# Minibinder contacts on a hemerythrin family protein

Target, a hemerythrin family protein (possibly one domain of it) from a Gammaproteobacteria bacterium: MDIITWSDEYSVGVSELDNQHKKIIALINELNASREISSRSEKLHNILGRIIIYAQNHLDYEENLLRKNAYPDFENHLRKHQDYKLKVSDFAVDILEYREDLPEKLLNYLNQWWMDHILKEDMQYKPFFEEKGIT

Starting binder: SILRALKERQRELYREFLETLAEIREMIKNGEPDKDKEKYHNLITKLYSLLPQIFINYEAIVAAQ

Backbone model:
Amino acid sequence: MDIITWSDEYSVGVSELDNQHKKIIALINELNASREISSRSEKLHNILGRIIIYAQNHLDYEENLLRKNAYPDFENHLRKHQDYKLKVSDFAVDILEYREDLPEKLLNYLNQWWMDHILKEDMQYKPFFEEKGIT
Amino acid sequence: SILRALKERQRELYREFLETLAEIREMIKNGEPDKDKEKYHNLITKLYSLLPQIFINYEAIVAAQ
Repeated sequence: MDIITWSDEYSVGVSELDNQHKKIIALINELNASREISSRSEKLHNILGRIIIYAQNHLDYEENLLRKNAYPDFENHLRKHQDYKLKVSDFAVDILEYREDLPEKLLNYLNQWWMDHILKEDMQYKPFFEEKGIT
Repeated sequence: SILRALKERQRELYREFLETLAEIREMIKNGEPDKDKEKYHNLITKLYSLLPQIFINYEAIVAAQ
């Protein structure tokens, strides 16, 4: 897995959201740098727990900001967050039951989902917040 | 003992997690997420919020052994 380096093209135009996205990318890079992919790995469980906690805080912040400002496509955006949470929860069940092929699958899912979400779904709200003067 | 209490906590957390997941899957099977968006959101939020607790408690069990 390659290290993901922040680029200004990832910016959604809102400073706090950009800072949170940078932190999520850093956590994913820490996970990618891990050579331990066993479901029994204490290191894997620790990193995954931190990603889950930080993602919860970030997604809640983002949802509250979008809802407060009446983002027109909020319900669709919320559904994508819900799909993520359900999918990660399904993977977590399998990891807690020590299924050995799941750590790599979860890693690939997290890499793909977060980058696609930031670059595609979150980028859609950038002009909306710009129009409202929210930075 | 501390270890016994931690293992009991893990069983309780995992039971609640699986029950929440089953309720979500039942809503999906019945086509209900769009019909009761608040309930679905609350269940998903509850489900996901249990994961950190399960992982943290697991680490405490490992440390106590």

The site is mostly helical. Target residues Leu48, Ile52, Val88, Ala92, Val93 and Leu96 offer nonpolar surface, bordered by polar groups such as His45, Gln56, Arg79, Gln82, Asp90 and Glu97. The binder meets it with helix 1, helix 2 and the loop between them. All structures and binding outcomes here are computational estimates, and none has been measured.

Each mutant is built on and compared with the template, the best design so far. Edited residues belong to the binder, and the residues they contact belong to the target.

## The target-facing side of helix 2

H41M+F55I+Y58I replaces His41, which hydrogen-bonds to target Gln82, Phe55, which lies against His45, Leu48, Ile52, Ala92 and Leu96, and Tyr58, which rests on His45. The mutant is predicted to bind far more weakly. The binder shifts, putting Met41 on target Gln56 and Asn57, Ile55 on His45 and Tyr98, and Ile58 on Tyr98. Losing the broad ring at 55 may be responsible, but the edits cannot be separated.

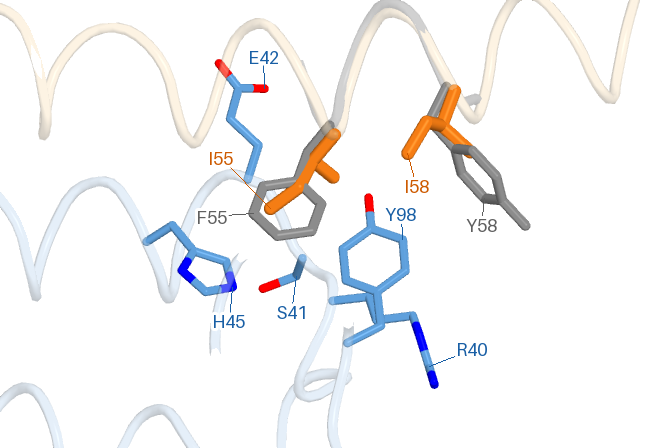
F55I+Y58I near target Glu42, His45 and Tyr98, with old side chains gray, new ones orange and target residues blue. Dashes in these pictures mark polar contacts in a single prediction; the discussion ignores those that don't recur across predictions.

F55Y alone adds a hydroxyl to the ring that spans target His45, Ile52 and Leu96. This is computed to be strongly unfavorable. The binder docks differently, with Tyr55 against target Ser41 and Glu42. A hydroxyl can be costly to bury, and this template may not accommodate it in the original pose.

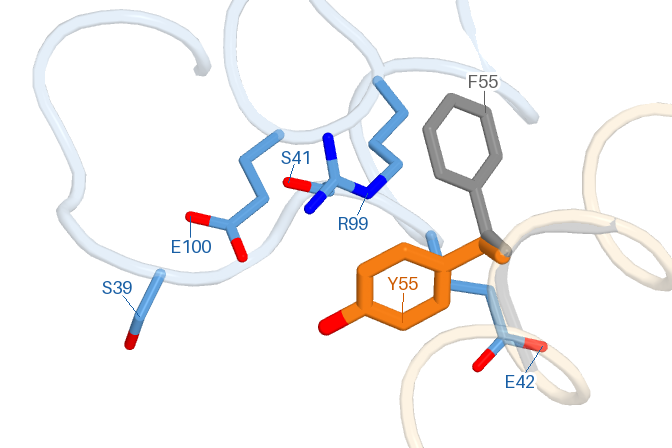
F55Y near target Ser41 and Glu42.

D34E+Y48K+I54L alters Asp34, salt-bridged to target Arg79, Ile54, which touches Leu96, and Tyr48. That tyrosine hydrogen-bonds to the backbone of target Ile52 and lies among Ile52, Gln56, Tyr84, Lys85 and Val88. A much weaker binder is expected, and no reliable pose emerges. Two edits are conservative, so suspicion falls on the lysine, which exchanges a ring for a positive charge near target Lys85.

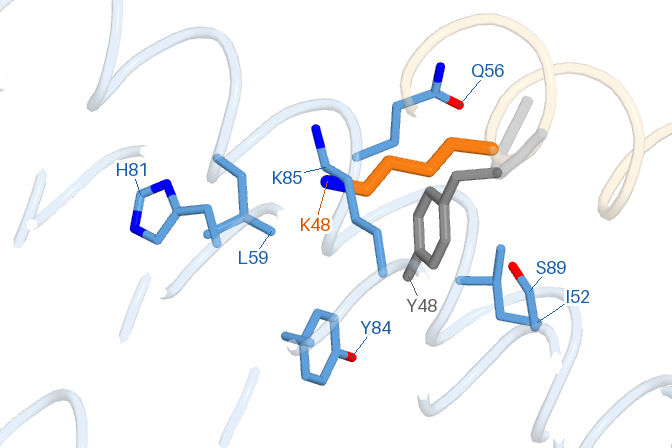
Y48K overlaid on target Ile52, Gln56, Tyr84 and Lys85.

Y48E+L51R+F55N swaps Tyr48 and Phe55, both in contact with target Ile52, along with Leu51, which sits against Ile52, Ser89 and Ala92. The result is far inferior by the score. In an altered pose, Glu48 touches target Ile52, Arg51 touches His45, and Asn55 hydrogen-bonds to the backbone of Arg40. Such polar side chains are probably poor cover for a largely nonpolar patch.

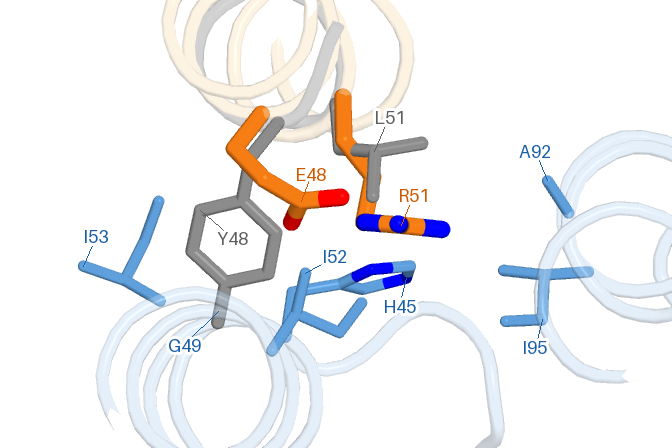
Y48E+L51R near target His45, Ile52 and Ala92.

L47V+Y48R+F55L changes Leu47, which leans on target Ser89, and both rings flanking Ile52. The combination is predicted to be highly deleterious, and the binder finds no dependable placement. Smaller side chains at 47 and 55 and a charge at 48 could each weaken the packing.

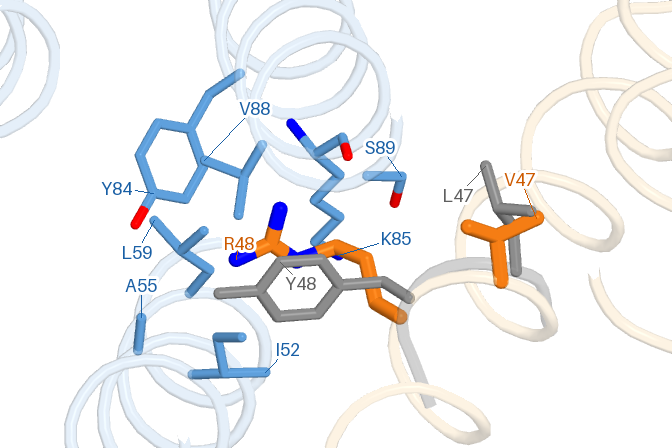
L47V+Y48R overlaid on target Ile52, Lys85, Val88 and Ser89.

## Helix 1 and the adjoining face of helix 2

I24N puts an amide in place of the helix 1 isoleucine that contacts target Leu86. The mutant is predicted to bind more weakly. Asn24 only grazes Leu86, and the binder also loses the links from its Tyr14 to Glu97, Asp34 to Arg79 and Tyr40 to Gln82. This small hydrophobic contact seems to help seat a much wider stretch of the binder.

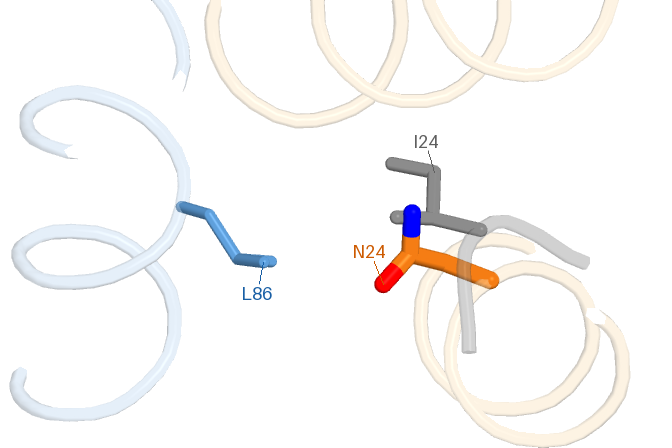
I24N beside target Leu86.

L51V shortens the side chain lying against target Ile52, Ser89 and Ala92. This one edit is computed to be very unfavorable. The binder moves, and Val51 ends up by target His45 and Ile95. Hydrophobicity alone is evidently insufficient: valine probably lacks the reach of leucine, and its branching suits a helix less well.

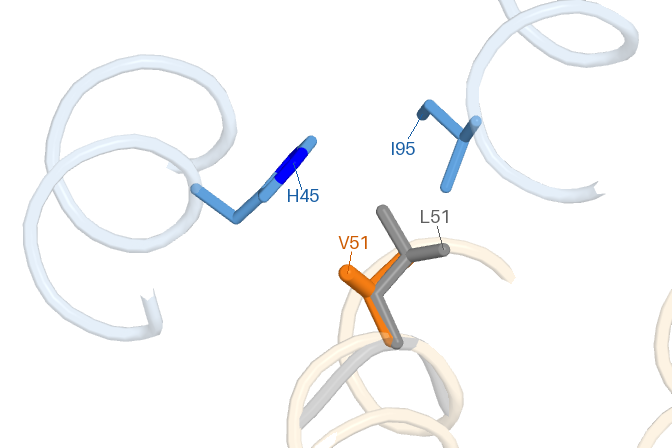
L51V near target His45 and Ile95.

F17L+K37R+L47H involves Phe17, lying on target Ser89 and Val93, Lys37, which just brushes Glu75, and Leu47, also on Ser89. The set is predicted to be neutral and is not kept. Leu17 nearly loses touch with its partners, Arg37 stays marginal, and His47 adds a hydrogen bond to target Ser89. These positions may be tolerant, or the new bond may offset the lost packing.

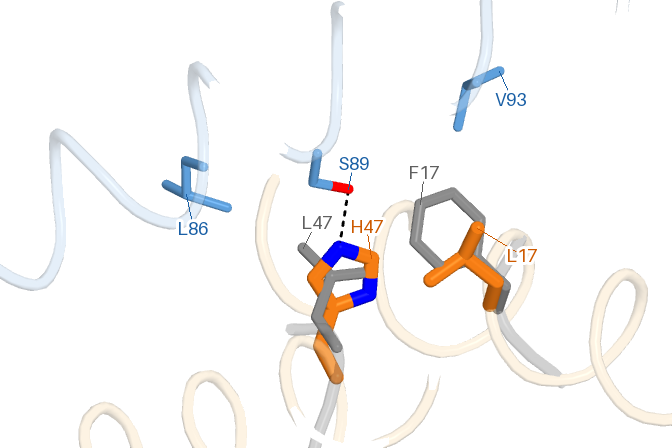
F17L+L47H with target Leu86, Ser89 and Val93.

R25G+Y48L+I56R replaces Arg25, salt-bridged to target Asp90, Tyr48, set between Ile52 and Lys85, and Ile56, in faint contact with Ile53. It is expected to be a far weaker binder, with no trustworthy pose. Leucine cannot make the tyrosine's hydrogen bond, but glycine also removes a charge pair and may loosen helix 1, so the cause is unresolved.

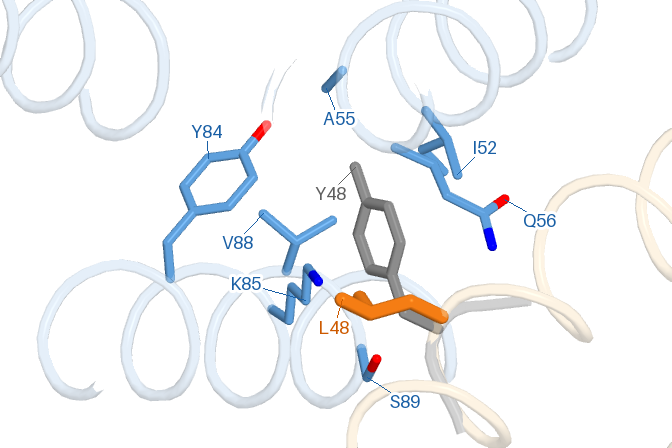
Y48L overlaid on target Ile52, Gln56, Lys85 and Val88.

## The polar ends of the site

P33D+I44N+E59Q edits Pro33, scarcely in contact with target Arg79, Ile44, which rests on Gln82 and Lys85, and Glu59, hydrogen-bonded to the backbone of Asn46. By the score it is level with the template, which stays. Asp33 forms a salt bridge with target Arg79, and Asn44 bonds to the backbone of Gln82 but leaves Lys85. Gln59 makes only glancing contact with His45 and Asn46, so gains and losses plausibly cancel.

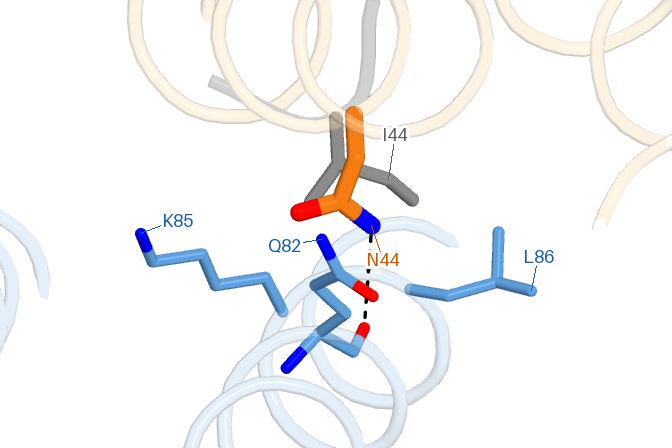
I44N with target Gln82, Lys85 and Leu86.

H41Q exchanges the histidine that hydrogen-bonds to target Gln82. The mutant is predicted to bind about as tightly as before and is not adopted. Gln41 keeps that bond and also touches target Leu78, suggesting that an amide can do the imidazole's job here.

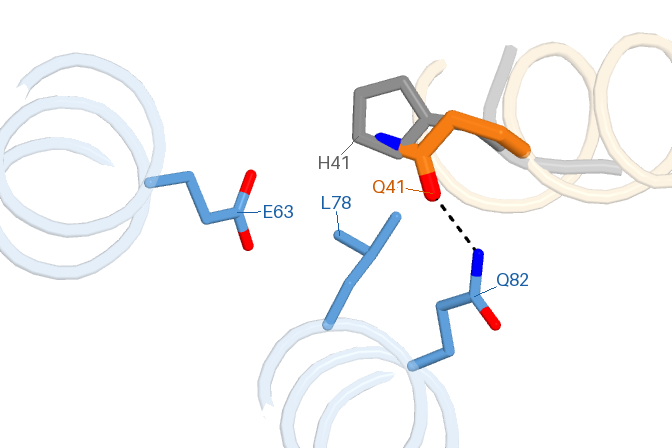
H41Q with target Leu78 and Gln82.

H41S+S49D+Y58R changes the same Gln82 partner, together with Ser49, at the fringe of target Gln56, and Tyr58, which lies on His45. This mutant is predicted to bind more tightly and becomes the template. Arg58 retains the His45 contact, forms a salt bridge with target Glu42, and hydrogen-bonds to His45 and Tyr98. Ser41 and Asp49 hardly touch the target, while binder Tyr48 and Pro52 give up some packing. The long, positive arginine is the likeliest source of the gain, though it is not tested alone.

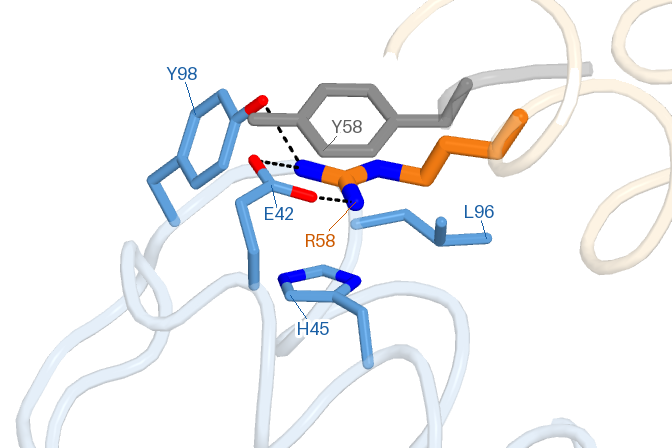
Y58R with target Glu42, His45 and Tyr98.

Y14H+Y40Q+R58L replaces that arginine, as well as Tyr14, which touches target Leu96 and bonds to Glu97, and Tyr40, which rests on Gln82. The outcome is much inferior by the score. His14 keeps only Leu96, Gln40 has no lasting partner, and Leu58 keeps only His45. Binder Asp34 also loses target Arg79, and binder Phe55 leaves Ala92 and Leu96. A few contacts form elsewhere, but apparently cannot make up for losses at both ends of the site.

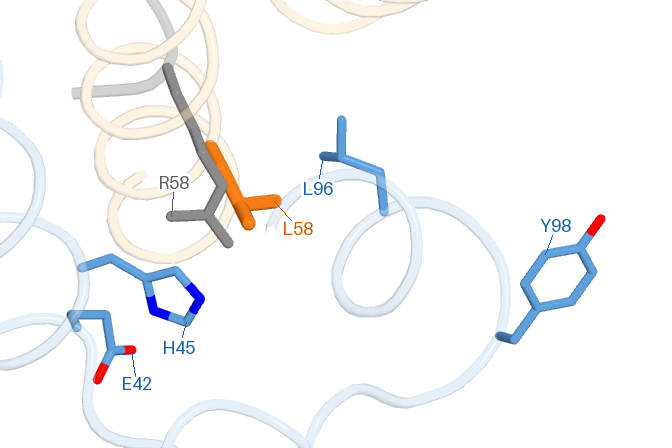
R58L with target Glu42, His45 and Tyr98.

## Around target Ile52, Val93 and Leu96

P52A replaces a proline within helix 2 that contacts target Ile52. The edit is predicted to be beneficial, and it joins the template. Ala52 itself only skims the target, but binder Tyr48 now packs against Ile52 and bonds to its backbone, and binder Asp49 bonds to Gln56. Binder Phe55 loses Ala92, and Arg58 loses its hydrogen bond to His45. Proline lacks the backbone NH that a helix needs, so alanine may let the helix settle and place its neighbors better.

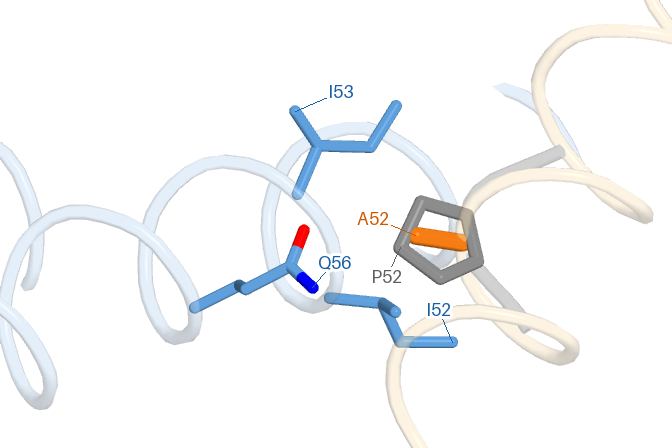
P52A with target Ile52, Ile53 and Gln56.

Y48R+L51K+E59D alters Tyr48 and Leu51, both against target Ile52, and Glu59, now hydrogen-bonded to Asn46. A much weaker binder is expected. The pose changes, pairing Arg48 with target Glu97 and Lys51 with Asp90, while Asp59 has no stable contact. The positive charges seem to favor acidic partners over the nonpolar patch, and the new salt bridges do not compensate.

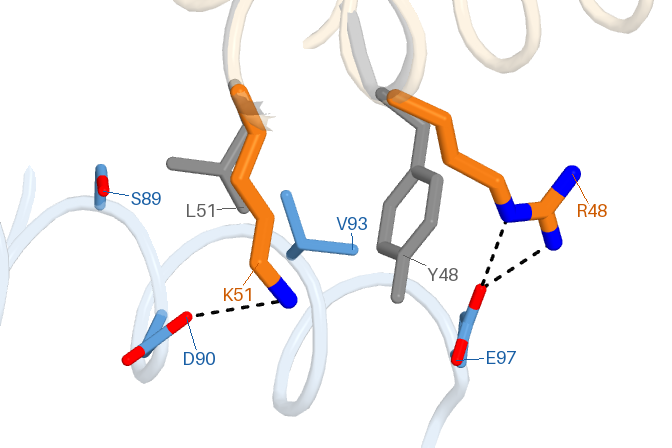
Y48R+L51K near target Asp90, Val93 and Glu97.

F55Y is tried on the present template, where Phe55 contacts target His45, Leu48, Gly49, Ile52 and Leu96. This time it is computed to be neutral, and phenylalanine stays. Tyr55 preserves all those contacts and hydrogen-bonds to target His45. The contrast with the starting binder suggests that the intervening edits steady the pose or give the hydroxyl room.

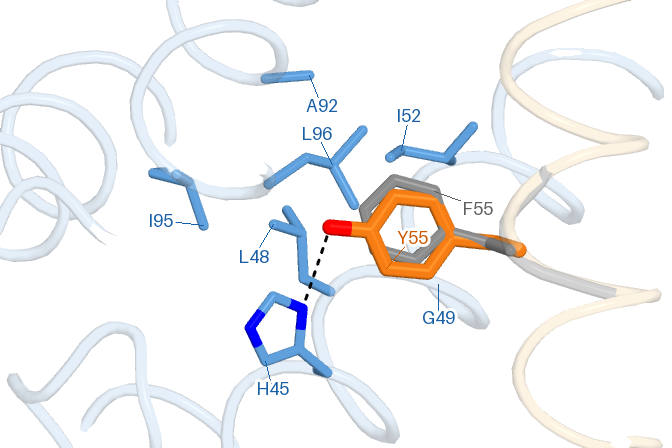
F55Y with target His45, Leu48, Ile52 and Leu96.

L51F+I56V+R58K changes Leu51, against target Ile52, Ser89 and Ala92, Ile56, now resting on Ile53, and Arg58, linked to Glu42, His45 and Tyr98. The mutant is predicted to bind far more weakly. Phe51 spreads onto target Val88 and Leu96 and Val56 keeps Ile53, but Lys58 makes none of the arginine's links. Binder Phe55 loses Leu96, and binder Glu59 leaves Asn46 and nears the like-charged target Glu42. Crowding by the new ring, loss of the guanidinium group, or both could explain it.

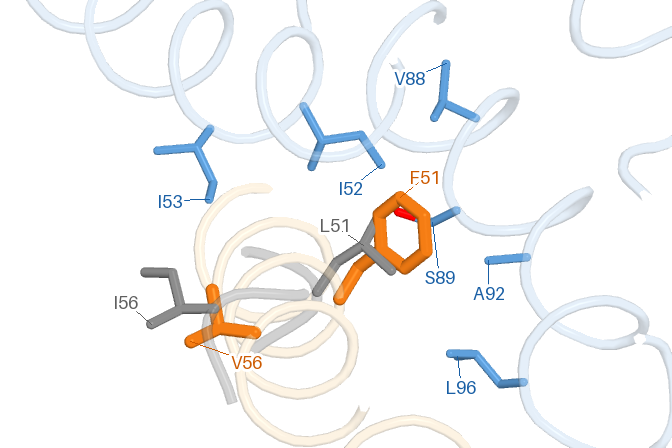
L51F+I56V with target Ile52, Ile53, Val88 and Leu96.

L21F enlarges a helix 1 residue that lies just within reach of target Leu86, Asp90 and Val93. It is predicted to be neutral, so the template stands. Phe21 packs against all of these and Ser89, and the contacts do not explain why this brings no gain.

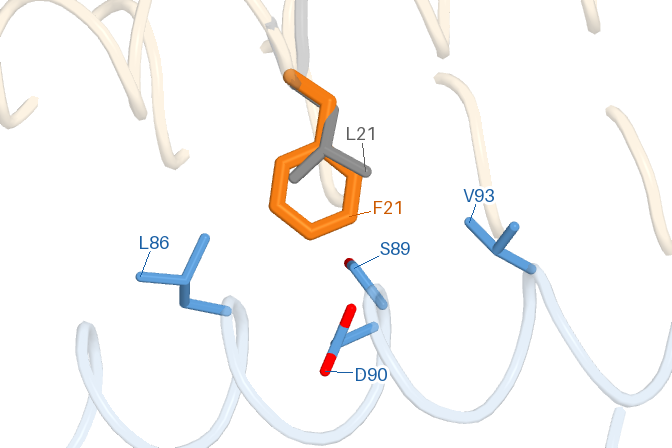
L21F with target Leu86, Ser89, Asp90 and Val93.

## The interface as a whole

The best design carries H41S+S49D+P52A+Y58R. It has a confidently modelled interface and is predicted to bind more tightly than the starting binder.

Final binder: SILRALKERQRELYREFLETLAEIREMIKNGEPDKDKEKYSNLITKLYDLLAQIFINREAIVAAQ

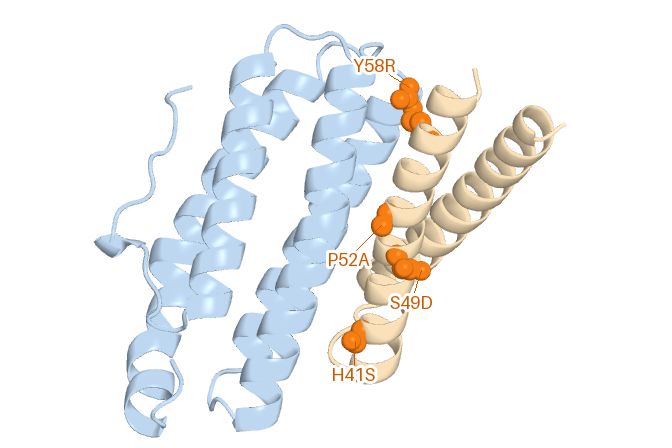
The final complex, with the target pale blue, the binder pale orange and the side chains that differ from the start as orange spheres.

The predictions favor a hydrophobic core of binder Tyr48, Leu51 and Phe55 around target Ile52, extending to Val88, Ala92 and Leu96. Position 51 suits leucine over valine, and 55 suits an aromatic ring, with tyrosine tolerated only on the later template. Every mutant lacking Tyr48 fares far worse, although each carries other edits. Binder position 24 favors isoleucine over asparagine against target Leu86, and 52 favors alanine over proline.

At the rim, the favored design has Arg58 reaching target Glu42 and Tyr98. It also pairs binder Tyr14 with Glu97, Arg25 with Asp90, Asp34 with Arg79, Asp49 with Gln56 and Glu59 with Asn46, though their separate contributions are unknown. Binder positions 17, 21, 41, 44 and 47 appear more forgiving. The predictions argue against putting charges in the core, shrinking its side chains, or assuming that extra contacts mean tighter binding.